# A nanobody against the helix, strand and loops of Ajs_0414

This site on Ajs_0414, a UPF0102 protein from Pseudomonadota, posed a mixed chemical problem. A helix bearing both polar and nonpolar side chains led through a proline-rich loop into a strand, with the end of the chain nearby. A binder had to cover hydrophobic surface without leaving polar groups cut off from both water and hydrogen-bond partners.

Target sequence: MGFLGKKVNGSAPARTTRAAGQAGEDRALAHLTAAGLALVERNYRTPGRGGGEIDLILRERDGTLVFVEVRSRGASAYGGAGGSIGVAKQRRIVFAAQHYLLRWPAPPPCRFDAVLIEGDRLQWLRGAFDAA

Starting nanobody (VHH) sequence: QVQLVESGGGLVQAGGSLRLSCAASGFPFITLAGAWFRRAPGKEREFVAAILLVTGDTYYTDSVKGRFTISRDHAKNTVSLQMNSLRPEDTAVYYCARRRGRTGVREPEPYDYWGQGTRVTVSA

This is the structural model for those sequences.
Amino acid sequence: MGFLGKKVNGSAPARTTRAAGQAGEDRALAHLTAAGLALVERNYRTPGRGGGEIDLILRERDGTLVFVEVRSRGASAYGGAGGSIGVAKQRRIVFAAQHYLLRWPAPPPCRFDAVLIEGDRLQWLRGAFDAA
Amino acid sequence: QVQLVESGGGLVQAGGSLRLSCAASGFPFITLAGAWFRRAPGKEREFVAAILLVTGDTYYTDSVKGRFTISRDHAKNTVSLQMNSLRPEDTAVYYCARRRGRTGVREPEPYDYWGQGTRVTVSA
Repeated sequence: MGFLGKKVNGSAPARTTRAAGQAGEDRALAHLTAAGLALVERNYRTPGRGGGEIDLILRERDGTLVFVEVRSRGASAYGGAGGSIGVAKQRRIVFAAQHYLLRWPAPPPCRFDAVLIEGDRLQWLRGAFDAA
Repeated sequence: QVQLVESGGGLVQAGGSLRLSCAASGFPFITLAGAWFRRAPGKEREFVAAILLVTGDTYYTDSVKGRFTISRDHAKNTVSLQMNSLRPEDTAVYYCARRRGRTGVREPEPYDYWGQGTRVTVSA
């Protein structure tokens, strides 16, 4: 911690974490839109307790809804962003998607993607886990 | 690949109980309703029960109301059927099914995904 400068330690780590998370989501969105996906919504949350959330919702040209989980890790994270999304988290994301889809009488096809960010690297995993 | 796997069937005496479970995996599409249908020997498949997966609203054929309870568990991605006070006429192969839409849940044609079936035999 020689670089401490006596500042980073006591300030708002949550603000720093939120800013880094927002930057990661912005990078993911830029990458996905450059690949031809259209943004539908960010930071969707289900109502009530015990619900779920979805970082990004996009649509392919063919109408497929793409629900995206963005994972970012700092340069000091030795495990990197390569770890899989745990089953419990997958189920919460699927639950949030089910809520989102109530707005259609016949919902479009969908898939679940992940964007893994580690430092300057970004990896887009299409179909990172199954729907239900 | 999409899979629906039923379990919990078997032989039981009249008045007894069984719990059927249906585990879902491998879906490219989200489903919004789950159901159980059954087929008795020599008969056509008939509706038993359905549940709307988000709201929890349930639907039952008249002959099972008050005896059967359909439920879902989002964490395990399962739909279950608790069958109490079983009668010989409940003898059938029970199929679980899932569909993308949430209207017309009693009709078999709108269901997109079907299990292989689990046999329930109720002896007198």

The structures and binding effects described here, however plausible, were computed and not measured. Residues were numbered sequentially along each chain, without an antibody numbering scheme. Each step mutated the running best, initially the starting nanobody, and was compared with it.

## The CDR2 and CDR3 margins

The first step, L53K, replaced a CDR2 leucine that only grazed the target's Gln98. The mutation was predicted to weaken binding. No reliable binding pose emerged for the variant, and so faint an original contact did little to explain the loss. Leu53 stayed.

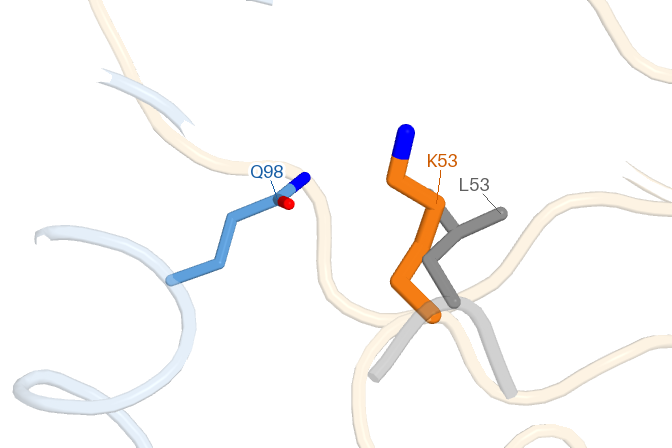
L53K is overlaid on the earlier design's pose, with the old side chain in gray, the new one in orange and the target's Gln98 in blue. Here and below, any dashes link polar atoms that lie close in one sampled model; the text follows the consensus of the predictions, so the two can differ.

R98V changed the binder's Arg98, at the base of CDR3, which had no lasting contact with the target. If tested, this variant should come out behind the running best. The complex could not be modelled with confidence. Arg98 may have supported the shape of the binding loops, although the contacts offered no explanation, and it was retained.

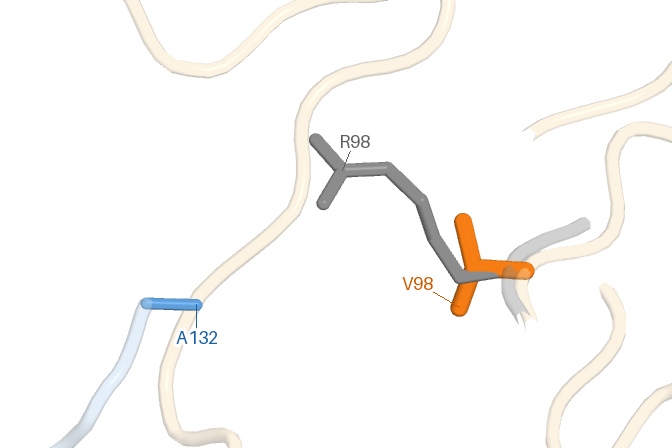
R98V is shown with the target's Ala132.

## CDR1 and CDR2 along the strand, helix and tail

F29S/T55V altered two loops. In CDR1, Phe29 had rested on the target's Pro109, while Thr55 in CDR2 had no steady partner. Predicted binding by this variant far surpassed that of the running best, and both mutations were carried forward.

Ser29 lay against the target's Cys110 and hydrogen-bonded to its backbone, and Val55 met the target's Leu102. A small hydroxyl side chain plausibly suited the strand, and a nonpolar one the helix, but neither mutation could be credited alone. Elsewhere, the binder's Gly26 gained a backbone hydrogen bond with target Ala132, and its Leu32 and Arg100 settled against target Leu101 and Pro109, respectively. The binder's Thr31 lost its backbone hydrogen bond to target Gln98, while framework His74 and Asn77 left target Phe95 and Arg91.

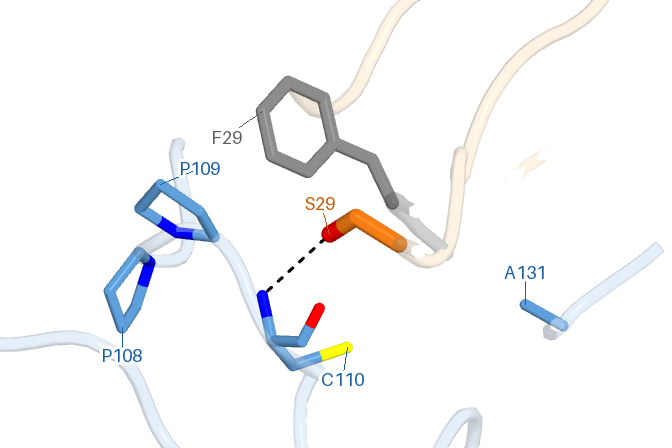
F29S is shown with the target's Pro108, Pro109, Cys110 and Ala131.

F27Y added a hydroxyl to the binder's Phe27, which had leaned on the target's Ala132 and shared a backbone hydrogen bond with Ala131. The variant was expected to lose much of its affinity. Tyr27 merely brushed target Asp130 and Ala131. The binder's Thr31 regained its bond to target Gln98, but Ser29 and Arg100 lost their hydrogen bonds to the target backbone, and Arg100 also left target Pro109. Accommodating the hydroxyl may have displaced CDR1, and the mutation was dropped.

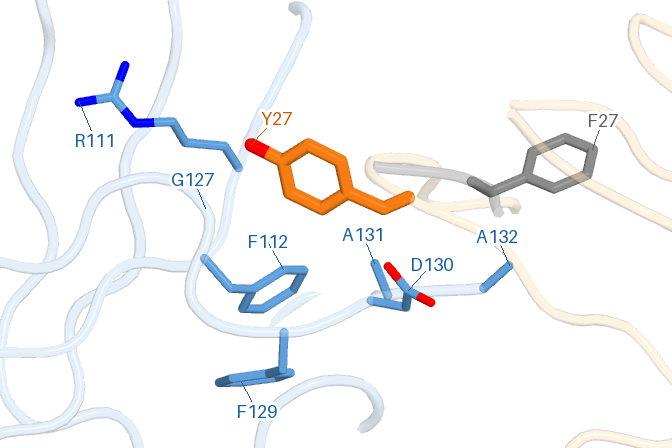
F27Y is shown among target residues including Arg111, Phe112, Asp130, Ala131 and Ala132.

F27M replaced the same phenylalanine, beside the target's Ala131 and Ala132, with methionine. The variant's computed affinity increased, and it became the running best. Met27 still lay against Ala132, and its backbone now hydrogen-bonded with both Ala131 and Ala132. A flexible nonpolar side chain probably let the main chain align more closely with the target's tail.

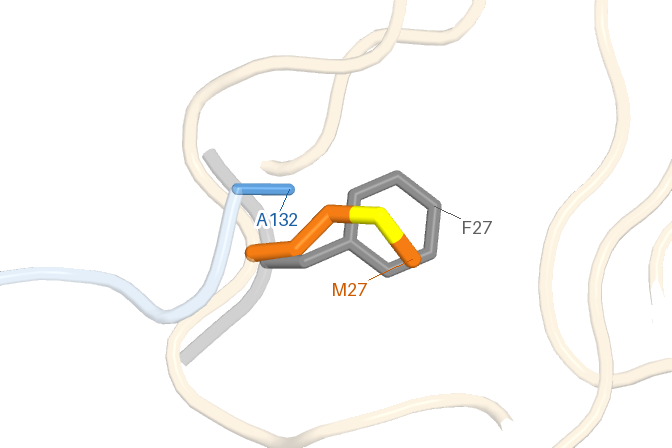
F27M is shown beside the target's Ala132.

## CDR1 between the helix and the strand

I30L changed the binder's Ile30, which had nestled among Ala97, Gln98 and Leu101 of the target helix and Cys110 and Phe112 of the strand. The mutation was predicted to weaken binding greatly. Leu30 kept those neighbours and added target Ala131, but the binder's Gly26 and Met27 lost their backbone bonds with target Ala132, and its Arg102 no longer rested on target Pro105. Moving the side chain's branch point apparently disturbed the fit well beyond this position, even though hydrophobicity hardly changed. Ile30 stayed.

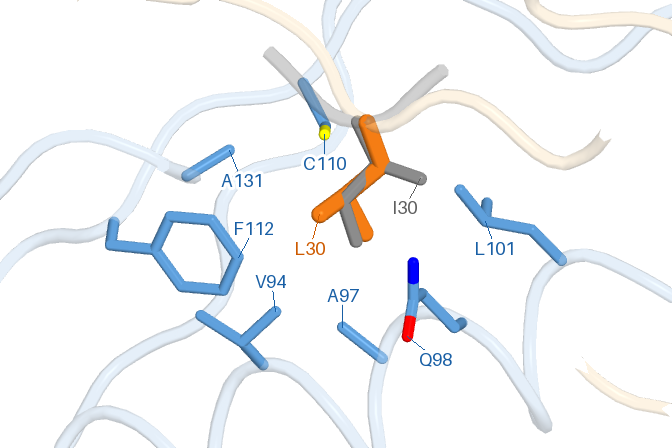
I30L is shown with the target's Val94, Ala97, Gln98, Leu101, Cys110, Phe112 and Ala131.

L32D put aspartate in place of the binder's Leu32, which had touched the target's Leu101 and Pro107. In a test, this variant would be expected to fall far behind the running best. It yielded no dependable pose. A carboxylate is costly to strip of water, and these nonpolar neighbours probably offered nothing in return. Leu32 was kept.

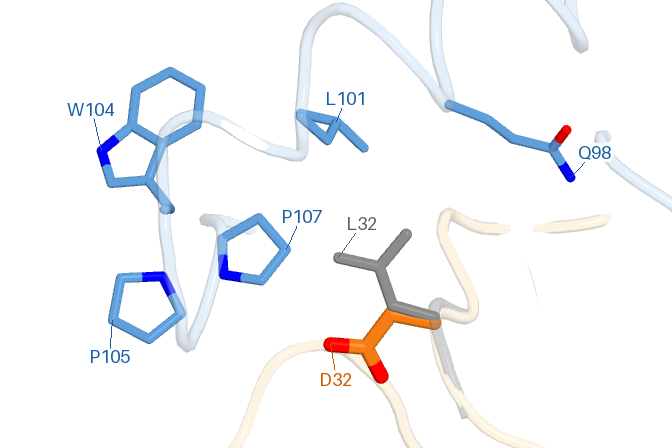
L32D is overlaid on the earlier design's pose, with target residues including Gln98, Leu101 and Pro107.

S29T added a methyl group to the binder's Ser29, which had contacted the target's Cys110 and hydrogen-bonded to its backbone. Modelled binding by the variant surpassed that of the running best, and Thr29 was carried forward. Threonine made the same contacts, so these did not explain the gain. Its branched side chain may have restrained the loop or filled the space more snugly while preserving the hydroxyl.

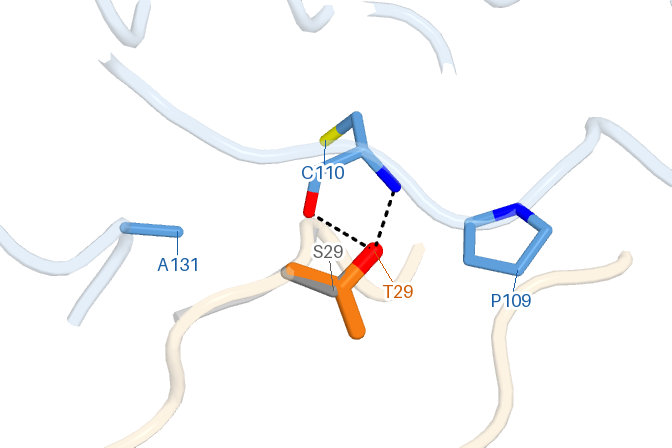
S29T is shown with the target's Pro109, Cys110 and Ala131.

## The tail and the proline-rich loop

M27N placed a short amide at the binder's Met27, which had paired with the backbone of target Ala131 and Ala132 and rested on the latter. The variant was predicted to lose affinity heavily. No convincing arrangement of the complex was found. Together with the tyrosine result, this suggested that polar side chains suited the position poorly, even though its hydrogen bonds came from the main chain. Met27 remained.

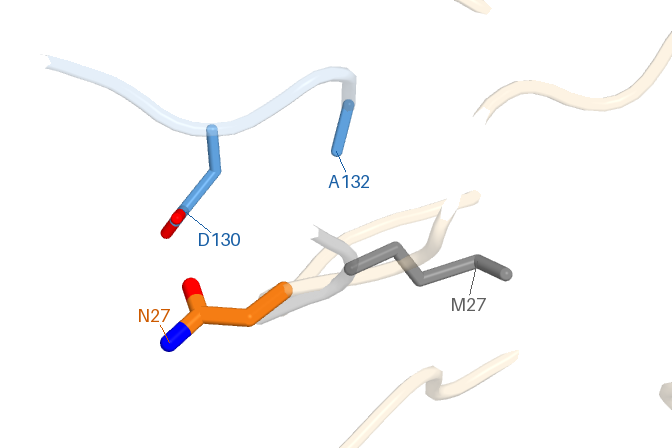
M27N is shown with the target's Asp130 and Ala132.

R102F changed Arg102 of CDR3. This arginine had lain against the target's Leu102 and Pro105, hydrogen-bonding to the backbone of the former and pairing main chain to main chain with the latter. The variant's predicted affinity decreased sharply, and its pose was uncertain. Phenylalanine could offer nonpolar surface but no side-chain hydrogen bond, which probably mattered where the target helix ended and exposed its carbonyls. Arg102 was retained.

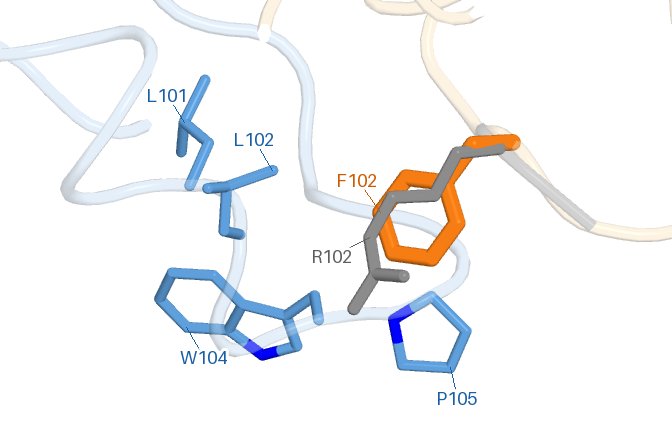
R102F is overlaid on the earlier design's pose beside the target's Leu101, Leu102, Trp104 and Pro105.

T29S/T103S removed a methyl group from each of two binder threonines. Thr29 had touched and hydrogen-bonded to the target's Cys110, whereas Thr103 in CDR3 had only skimmed target Pro105. The pair greatly weakened computed binding and was set aside. Both serines reproduced the earlier contacts, leaving the loss unexplained. The result agreed with the earlier preference for threonine at position 29, but the share due to T103S was unknown.

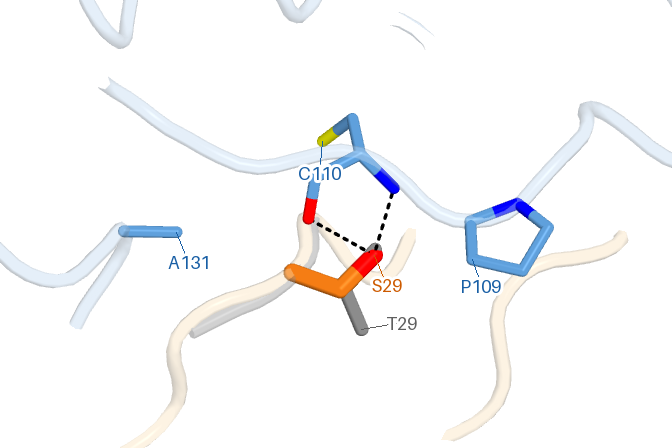
T29S is shown with the target's Pro109, Cys110 and Ala131.

R100N shortened Arg100 of CDR3, which had stretched across the target's Pro107 and Pro109 and hydrogen-bonded to the Pro107 backbone. If tested, the variant should come out far behind the running best. Asn100 scarcely reached Pro107. The binder's Thr31 and Leu32 picked up contacts with target Gln98, and its His74 with target Phe95. However, its Met27 lost the backbone bond to target Ala132, and its Thr29 and Arg102 lost their packing against target Cys110 and Pro105. Asparagine was probably too short to hold the proline-rich loop, letting the binder shift toward the helix. Arg100 stayed.

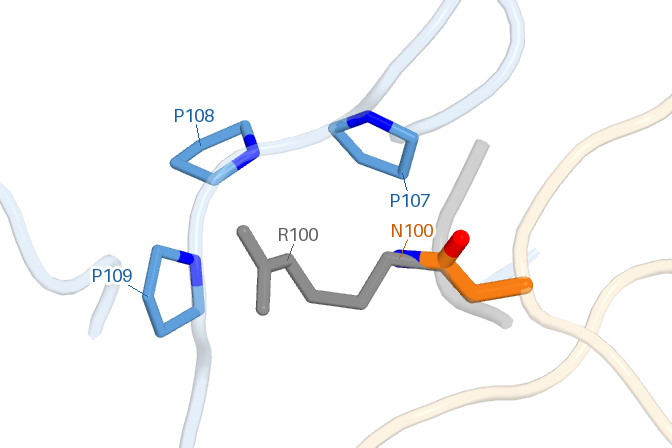
R100N is shown with the target's Pro107, Pro108 and Pro109.

## The helix face and its flanking loops

V54Y enlarged Val54 of CDR2, which had sat against Gln98, His99 and Leu102 on the target helix. Predicted binding by the variant trailed far behind that of the running best. Tyr54 touched and hydrogen-bonded to Gln98 but gave up His99 and Leu102. The new bond seemingly could not repay the loss of a compact fit across neighbouring helical turns, and Val54 was kept.

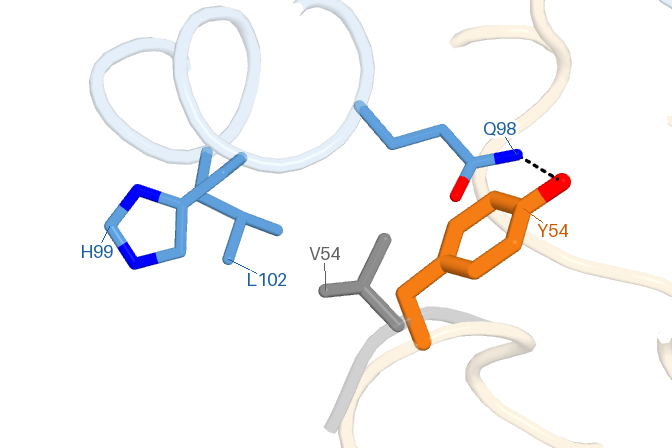
V54Y is shown with the target's Gln98, His99 and Leu102.

R100L/R102W exchanged two CDR3 arginines for hydrophobic residues. Arg100 had engaged the target's Pro107 and Pro109, and Arg102 its Leu102 and Pro105. The variant was expected to lose a great deal of affinity and was not carried forward. It could not be placed reliably on the target. The effects could not be separated, but, as with the single mutations at these positions, the loss of long hydrogen-bond donors was a likely cause.

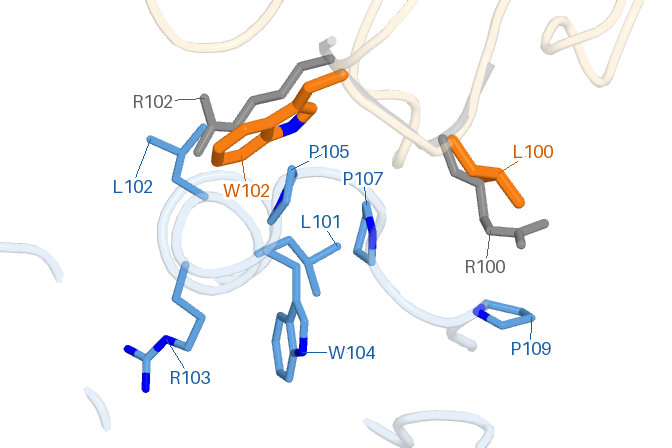
R100L/R102W is overlaid on the earlier design's pose, with target residues including Leu102, Pro105, Pro107 and Pro109.

G26H/V54W changed the binder's Gly26, backbone partner of target Ala132, together with Val54, the neighbour of target Gln98, His99 and Leu102. The variant's modelled affinity decreased steeply. His26 preserved the backbone bond, while Trp54 retained only Gln98, and the binder's Leu32 now touched target Leu102. The resemblance to V54Y suggested that a large ring fitted the helix poorly, although a cost from replacing glycine could not be excluded. Neither mutation was kept.

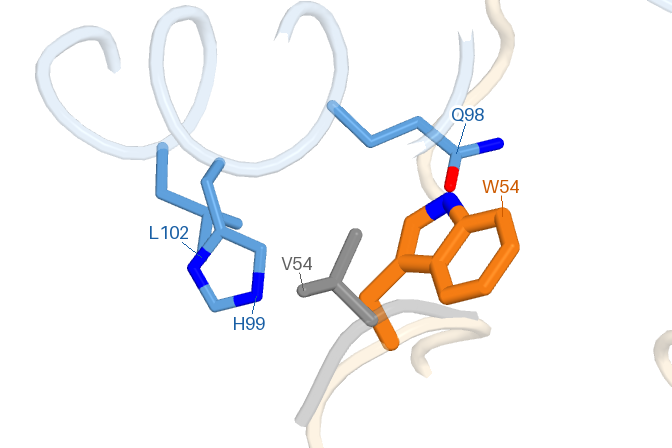
V54W is shown with the target's Gln98, His99 and Leu102.

M27K/R100M added a charge at the binder's Met27, beside target Ala131 and Ala132, and removed one at Arg100, beside target Pro107 and Pro109. The pair was predicted to weaken binding severely, and no trustworthy pose resulted. Lysine may have been too polar for position 27, and methionine lacked arginine's hydrogen-bond donors; either or both could have been responsible. The running best was unchanged.

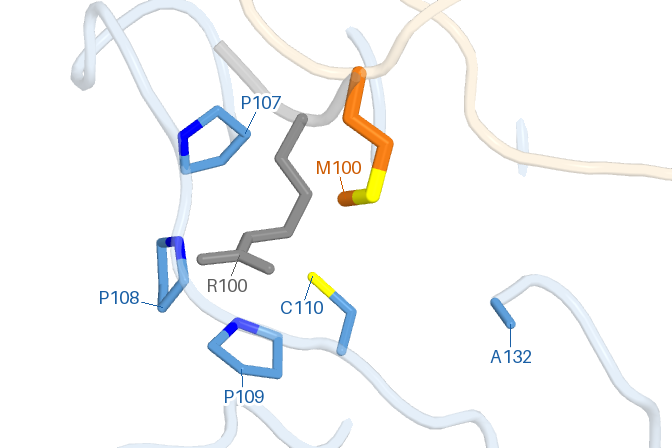
R100M is shown with target residues including Pro107, Pro108, Pro109 and Cys110.

M27F/R102D restored phenylalanine where the binder's Met27 had met target Ala131 and Ala132, and reversed the charge where its Arg102 had held target Leu102 and Pro105. If tested, this variant should fall far behind the running best. Its binding geometry remained unresolved. Phenylalanine had already ranked below methionine, and aspartate probably could not engage the backbone carbonyls, but the loss could not be apportioned. Both mutations were discarded.

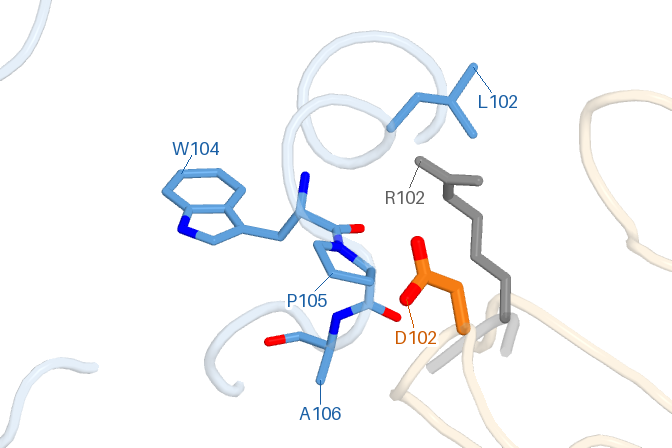
R102D is overlaid on the earlier design's pose beside the target's Leu102, Trp104, Pro105 and Ala106.

## The whole interface

The overall best design was the one reached with S29T, which differed from the start by F27M/F29T/T55V. Its predicted binding was far better than that of the starting nanobody, and its interface was modelled with confidence.

Its sequence: QVQLVESGGGLVQAGGSLRLSCAASGMPTITLAGAWFRRAPGKEREFVAAILLVVGDTYYTDSVKGRFTISRDHAKNTVSLQMNSLRPEDTAVYYCARRRGRTGVREPEPYDYWGQGTRVTVSA

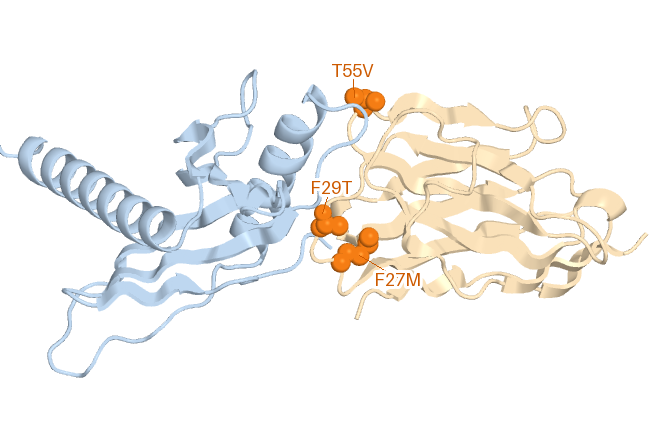
The whole final complex is shown with the target in pale blue, the binder in pale orange and the side chains that differ from the start as orange spheres.

The predictions favored a binder that hydrogen-bonded to the target's backbone and fitted nonpolar side chains closely around those bonds. In CDR1, this meant Gly26 and a flexible, nonpolar Met27 along the target's tail, and a small hydroxyl residue, preferably threonine, at position 29 against the strand. Ile30 filled the space between helix and strand, with hydrophobic Leu32 nearby. In CDR2, compact valines at positions 54 and 55 covered the helix, although Val55 was never assessed alone. In CDR3, Arg100 and Arg102 combined the reach to lie across prolines with donors for the target backbone.

The same predictions argued against polar or charged side chains at binder positions 27 and 32, leucine at 30, large aromatic rings at 54, and short or hydrophobic replacements for the arginines at 100 and 102. They also favored keeping the binder's Leu53 and Arg98, despite how little either touched the target.